Researcher: The target is a YokE-like PH domain-containing protein from Paenisporosarcina: MNKEQHAMIVYTEVERKIDFYYKLQKIATHHELTITSENVTTARTKFTLNQVLDVSYRPFSSEAGILYLHTNQGVFPFNIHSNPQTFIDTFRSFK

The starting nanobody, numbered sequentially along the chain, is: EVQLVESGGGLVQAGGSLRLSCVASGIISDSETMAWYRQPPGNERDWVATIVGDETFYADSVKGRFTVSRDNAKNTLYLQMNSLEPEDTATYYCWDYDIQIWGQGTLVTVSS

Predicted starting complex, target first:
């Protein structure tokens, strides 16, 4: 293995598609947000750890909310349904 | 088919203001996350501002001078740019994170 995964959290994305009848379809998929000593990896993008300036969390309930990656390329939201504390603590251990 | 069309760019003197618009054409979407980026001449595309729901985030270089907002009834994303500096000269692009599409850009030139 060339990389070590130090923490992972599952997030959902709602993909919006316009079908043949011009109706909005919303499809949910599950993805992994992972962090290693070198990278933070999403389904769409791999950031170096230095590119990620902060990780923050806005809860909706005791077990659901939005995790934000604050990067030099933008702020990116992730809908999560589990406790993000291990992920956040791991990120901060690398700063 | 959804397309993003930016407008409002132009030539302005330093210290001036411009408001950029980005209109989504096609079927109305309730996209949660949209952003502005800019590409200075001969340089890489840089992040400017992001809106997630009703929360806004800004690059340090524009914080306090630029305001991102949107009018969902008009499917329009705005960027109010105040106290413009020559370093703000760039092609400004609208980006819809949720559907992963870019606009074609609008040129802003700030003269000293």
């Amino acid at each position: 293995m060339n990389k070590e995964q130090h923490a992972m959290i599952v997030y959902t994305e709602v993909e919006r598609k316009i079908d043949f009848y011009y109706k909005l379809q919303k499809i949910a998929t599950h993805h992994e947000l992972t962090i290693t000593s070198e990278n933070v990896t999403t389904a769409r993008t791999k950031f170096t750890l230095n590119q990620v300036l902060d990780v923050s969390y806005r809860p909706f309930s005791s077990e659901a909310g939005i995790l934000y990656l604050h990067t030099n390329q933008g702020v990116f939201p992730f809908n999560i349904h589990s406790n993000p504390q291990t992920f956040i603590d791991t990120f901060r251990s690398f700063k | 088919e959804v397309q993003l069309v930016e407008s409002g760019g132009g030539l302005v003197q330093a210290g001036g203001s411009l408001r950029l618009s980005c209109v989504a054409s096609g079927i109305i979407s309730d996209s949660e996350t949209m952003a502005w980026y800019r590409q200075p001449p001969g340089n890489e595309r840089d992040w400017v501002a992001t809106i997630v729901g009703d929360e806004t985030f800004y690059a340090d270089s524009v914080k306090g001078r630029f305001t991102v907002s949107r009018d969902n009834a008009k499917n329009t994303l705005y960027l109010q740019m105040n106290s413009l500096e020559p370093e703000d000269t760039a092609t400004y692009y609208c980006w819809d994170y949720d559907i992963q599409i870019w606009g074609q850009g609008t040129l802003v030139t700030v003269s000293s």

Modeller: Every structure and outcome here is a model's prediction, and none is measured.

Researcher: In CDR1, binder I27 packs against target I18, while T50 in CDR2 grazes target V75. Is I27->K/T50->Y good or bad for binding?

Modeller: Very bad, by prediction, with no reliable pose. Lysine may suit the hydrophobic contact poorly, or tyrosine may crowd V75. The starting design remains the parent.

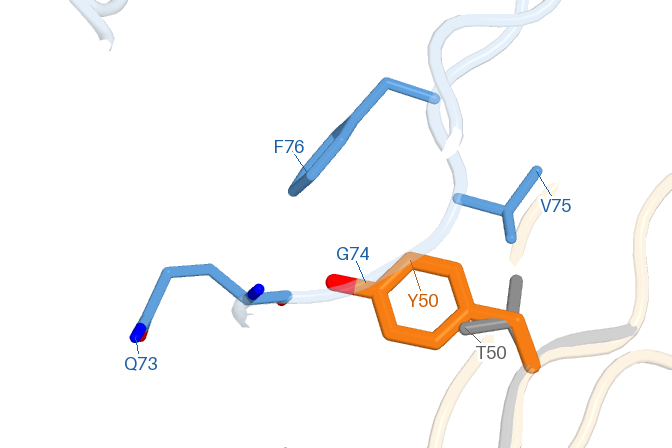
T50->Y overlaid on the parent's pose near target Q73 to F76, with the old side chain gray, the new one orange and the target blue. Each close-up shows one of several predicted models, with close polar atoms joined by dashes; the text follows the consensus of the predictions, so the two can differ.

Researcher: Besides I27 on target I18, binder T33 rests on target P77, and I99 in CDR3 brushes target R16. Where does I27->P/T33->I/I99->E land relative to the parent?

Modeller: Far below it in the predictions, without a dependable pose. Proline could distort CDR1, but any of these mutations might be responsible.

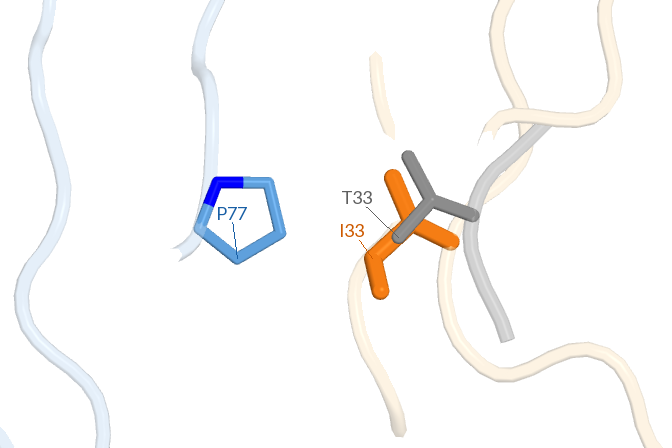
T33->I beside target P77.

Researcher: Binder F57 in CDR2 lies against target Y68, H70 and V75. Binder Y97 in CDR3 packs against target R44 and F76, with a backbone hydrogen bond to R44. How does binding shift, if at all, with F57->M/Y97->R?

Modeller: Predicted binding shifts sharply downward, and the pose becomes uncertain. Two interface rings go at once, and arginine may be repelled by R44.

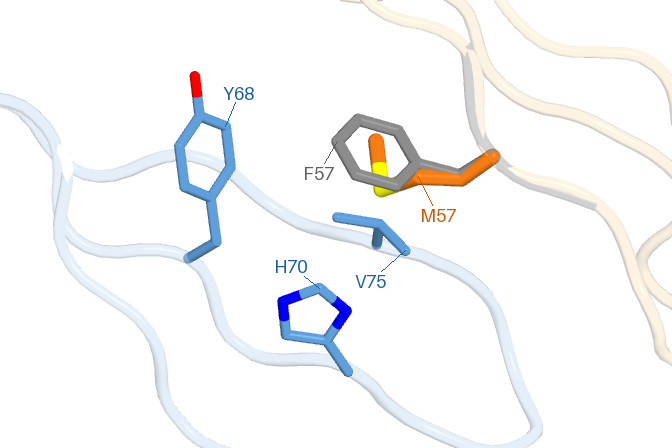
F57->M overlaid near target Y68, H70 and V75.

Researcher: Binder T50 only skims target V75, and Q100 in CDR3 leans on target R44. Would T50->Y/Q100->D be a gain or a loss?

Modeller: A large predicted loss, with no clear pose. Aspartate could in principle pair with R44, so suspicion falls on the recurring T50->Y, though it is never tested alone.

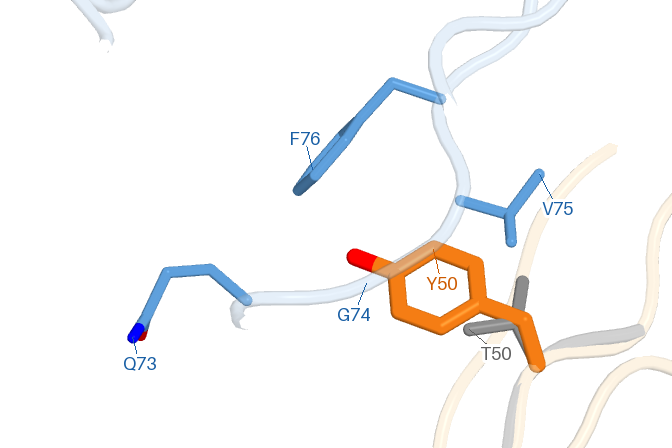
T50->Y overlaid near target Q73, G74, V75 and F76.

Researcher: Binder D30 in CDR1 forms salt bridges with target R16 and K26, while F57 and Y97 cover target V75 and F76. Good or bad: D30->F/F57->K/Y97->Q?

Modeller: Very bad, according to the model, which cannot place the binder confidently. Giving up charge pairing and aromatic packing together probably costs too much.

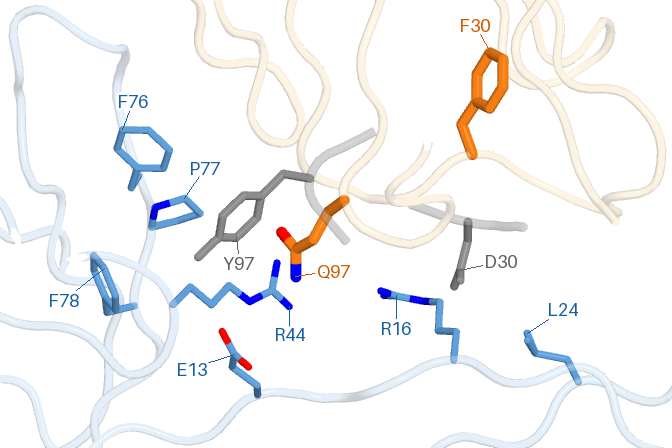
Y97->Q and D30->F overlaid near target R16, L24, R44 and F76.

Researcher: Where does I27->Y/Y97->E land, given that binder I27 touches target I18, and Y97 touches target R44 and F76?

Modeller: Far below the parent, as modelled, with no settled pose. Glutamate complements R44 in charge but may be a poor neighbour for nonpolar F76.

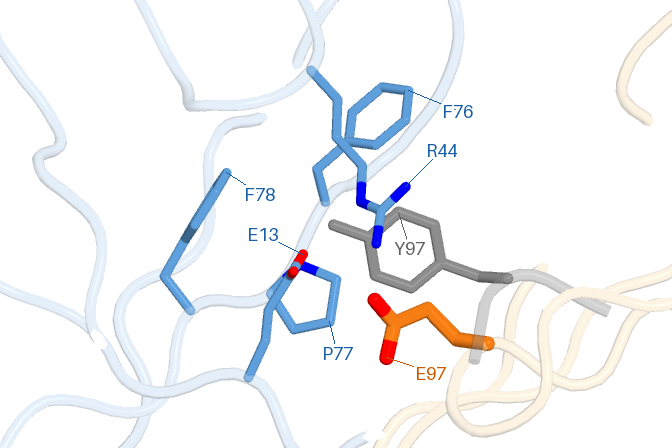
Y97->E among target E13, R44, F76 and P77.

Researcher: Does binding shift with F57->V/Y97->R, at the binder rings contacting target Y68, H70 and V75, and R44 and F76, respectively?

Modeller: It is predicted to fall steeply, again leaving the pose unresolved. Valine keeps position 57 hydrophobic but may be too short, and arginine again risks repelling R44.

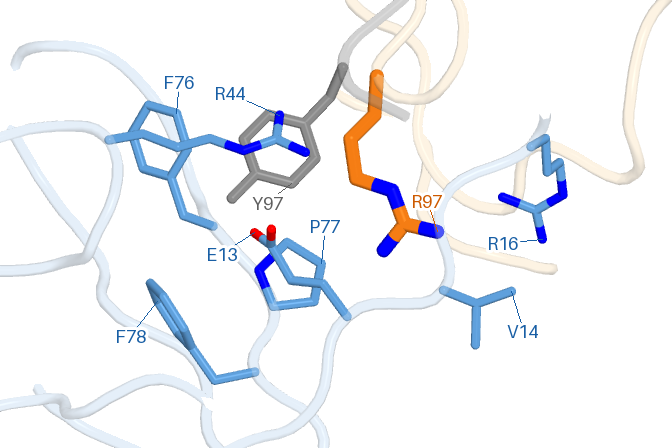
Y97->R overlaid near target E13, R44, F76 and P77.

Researcher: Binder S29 in CDR1 lightly touches target R16, with F57 on target Y68 and Y97 on target F76. Gain or loss for S29->V/F57->N/Y97->F?

Modeller: A heavy computed loss, without a trustworthy pose. Keeping a ring at 97 isn't enough here, perhaps because small, polar asparagine cannot replace F57's packing.

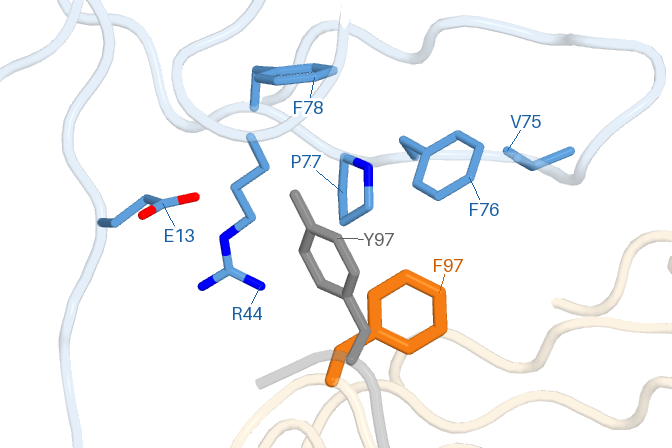
Y97->F overlaid near target R44, F76 and P77.

Researcher: Binder D30 pairs with target R16 and K26. E55 in CDR2 packs and forms a salt bridge with target R58, and hydrogen-bonds to target Y68. Is D30->E/E55->L good or bad?

Modeller: The prediction is very bad, and no pose is convincing. Leucine can make neither of E55's polar bonds, though the longer acid at 30 could also matter.

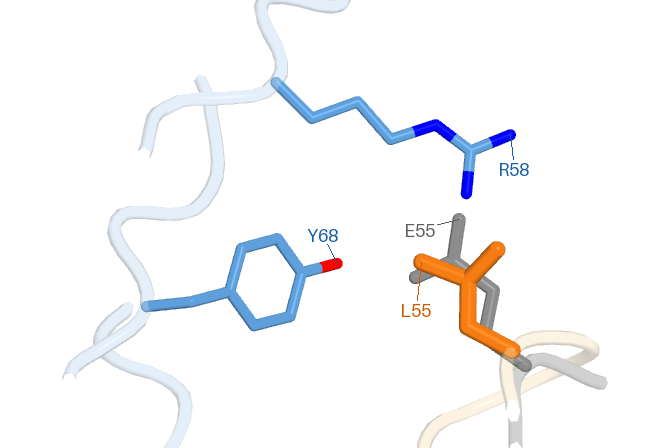
E55->L beside target R58 and Y68.

Researcher: Next to Y97 and its contacts with target R44 and F76, binder D98 grazes target R16 and R44. Where does Y97->L/D98->E land?

Modeller: Far below the parent by prediction, with the pose in doubt. D98->E keeps its charge, so losing the ring seems the larger disturbance, but these mutations aren't separated.

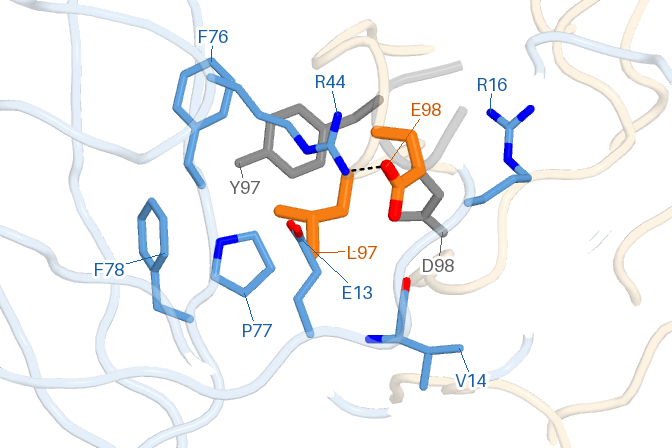
Y97->L and D98->E near target R16, R44 and F76.

Researcher: Binder S31 in CDR1 just reaches target R16, while F57 and Y97 sit on target V75 and F76. Which way does S31->N/F57->I/Y97->D shift binding?

Modeller: Strongly downward, the model says, finding no firm pose. Isoleucine and aspartate probably cover less of that nonpolar strand than the rings do.

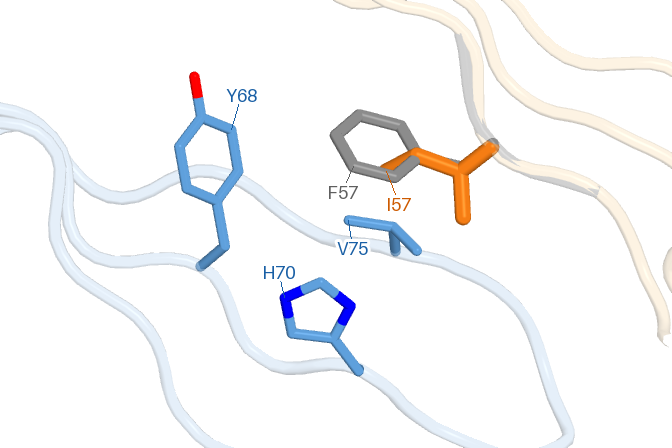
F57->I overlaid near target Y68, H70 and V75.

Researcher: With binder E55 bonded to target R58 and Y68, and D98 skimming target R16 and R44, would E55->R/D98->E be a gain or a loss?

Modeller: A large predicted loss, lacking a reliable pose. Replacing a salt bridge with a like charge facing R58 is a plausible cause.

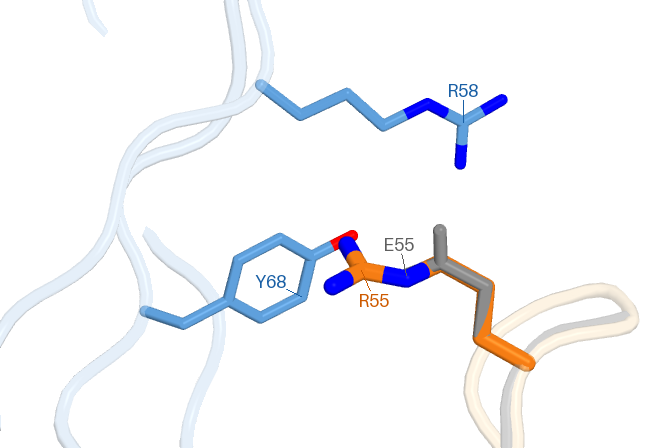
E55->R overlaid beside target R58 and Y68.

Researcher: Good or bad: S31->R/F57->V/Y97->H, where the old binder residues brush target R16, pack on target Y68 and pack on target F76, respectively?

Modeller: Very bad as computed, with no definite pose. Arginine near R16 may add repulsion to the cost of shrinking both packing residues.

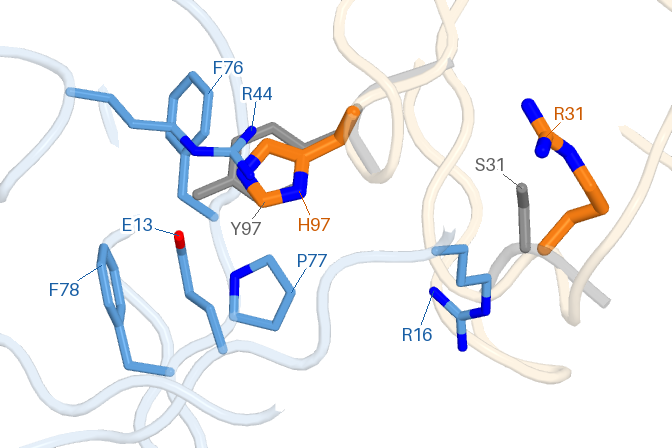
Y97->H and S31->R overlaid near target R16, R44 and F76.

Researcher: Binder I27 contacts target I18, D30 pairs with target R16 and K26, and Q100 meets target R44. Where does I27->L/D30->Y/Q100->F land?

Modeller: Below the parent in the predictions. L27 has no lasting target contact, and Y30 makes a backbone hydrogen bond to R16 but no salt bridges. F100 packs against target E13 and R44, while binder Y97 loses its hold on R44. The new contacts apparently don't repay the losses, so the starting design is still the parent.

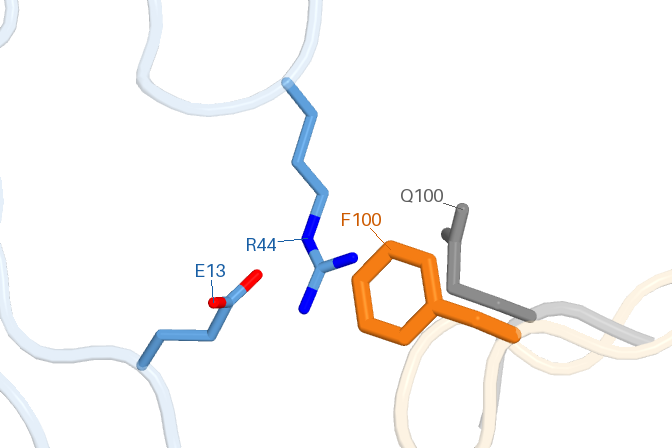
Q100->F beside target E13 and R44.

Researcher: Binder D98 is only loosely in touch with target R16 and R44, and I99 with R16. How does binding shift with D98->E/I99->W?

Modeller: Predicted binding shifts upward, making this the new parent. E98 packs against R16, and W99 against R16 and target L24. Binder I27, T50 and Y97 gain contacts with target L24, V75 and E13, respectively, while V52, E55 and F57 lose some packing. Larger side chains probably fill underused space, with tryptophan's broad ring suiting both arginine and leucine. D98->E also appears in two much poorer designs, so its effect may depend on its partners.

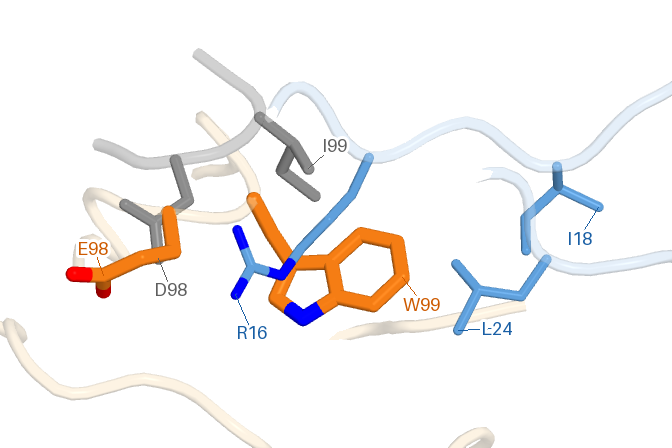
I99->W and D98->E near target R16, I18 and L24.

Researcher: Neither binder E32 in CDR1 nor G53 in CDR2 holds a steady target contact. Would E32->D/G53->Y be a gain or a loss?

Modeller: A predicted gain, and both mutations carry forward. Y53 packs against target I66, while D32 still makes no regular contact. Binder V52 regains target P77 and Y97 regains target R44, though T50 lets go of target V75. A ring reaching a hydrophobic residue that glycine couldn't is the likelier explanation, but D32 might help shape its loop.

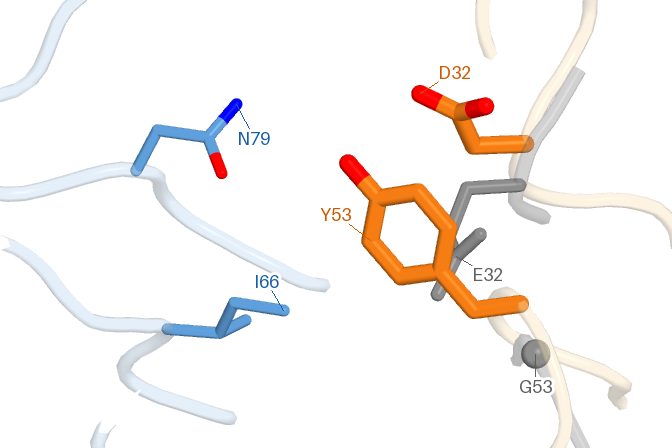
G53->Y and E32->D, with target I66 and N79.

Researcher: In this parent, binder D30 has salt bridges to target R16 and K26, plus a backbone hydrogen bond to R16. T33 rests on target P77, and Y97 on target R44, F76 and P77. Good or bad: D30->P/T33->K/Y97->M?

Modeller: Good, by prediction, and it becomes the parent. P30 merely brushes R16, K33 keeps P77 and hydrogen-bonds to target N79, and M97 packs only against P77. Binder I28 now meets target I18, while E98 packs against target V14 and bonds backbone to backbone with R16. The loops may settle into a closer fit, though no single mutation can take the credit. In this setting, neither D30's charge nor Y97's ring is essential.

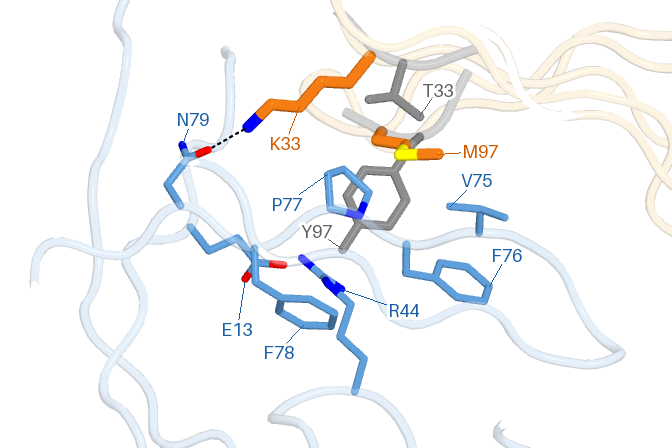
Y97->M and T33->K near target R44, F76, P77 and N79.

Researcher: Binder E55 now packs and bonds with target R58 and Y68. W99 covers target R16, K17, I18 and L24, and Q100 packs against and hydrogen-bonds to target R44. Where does E55->F/W99->Y/Q100->R land?

Modeller: About on par with the parent, as predicted, so it isn't kept. F55 retains only packing on R58, and binder D54 loses its salt bridge to R58. Y99 keeps all but K17, R100 packs against R44 despite their like charges, and binder V2 reaches I18. The contacts don't readily explain why these losses cost so little.

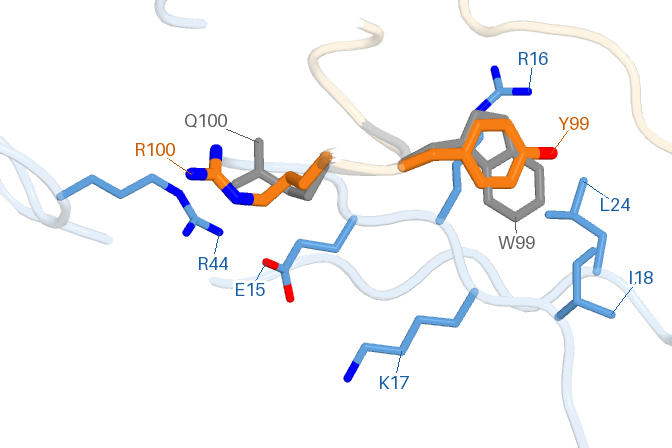
W99->Y and Q100->R near target R16, K17, I18, L24 and R44.

Researcher: Which design is best overall?

Modeller: The one carrying D30->P/E32->D/T33->K/G53->Y/Y97->M/D98->E/I99->W, which is predicted to bind far better than the start and has a confident interface: EVQLVESGGGLVQAGGSLRLSCVASGIISPSDKMAWYRQPPGNERDWVATIVYDETFYADSVKGRFTVSRDNAKNTLYLQMNSLEPEDTATYYCWDMEWQIWGQGTLVTVSS

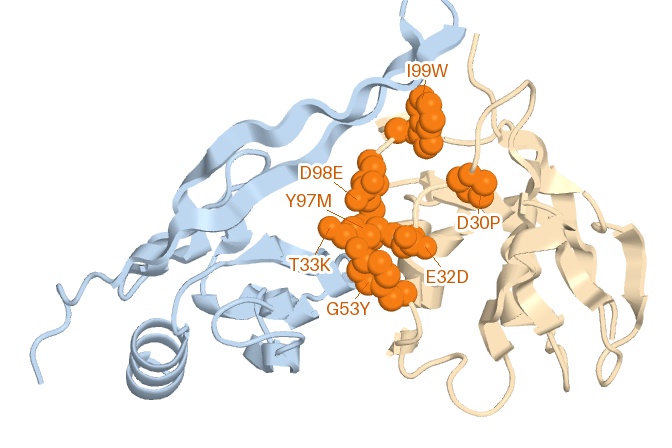
The final complex, with the target pale blue, the binder pale orange and the changed side chains as orange spheres.

Researcher: What does this target want from a binder?

Modeller: The predictions favor a CDR3 lying along the target strand around R16. There, glutamate at binder 98 supplies a salt bridge and backbone pairing, and a large aromatic at 99 covers target R16, I18 and L24. Binder I28 also packs on I18, and Q100 hydrogen-bonds to target R44.

Across the rest of the face, they favor hydrophobic packing: binder Y53 on target I66, F57 on Y68, H70 and V75, and V52 and M97 on P77. Framework W47 and Y37 hold the target's Q73 to V75 stretch. Binder K33 bonds to target N79, and acids at 54 and 55 pair with target R58, although a design with F55 holds level.

They disfavor tyrosine at binder 50, arginine at 55, nonaromatic replacements for F57 and charged residues at 97. Each is seen only alongside other mutations on the starting design, so these warnings are tentative.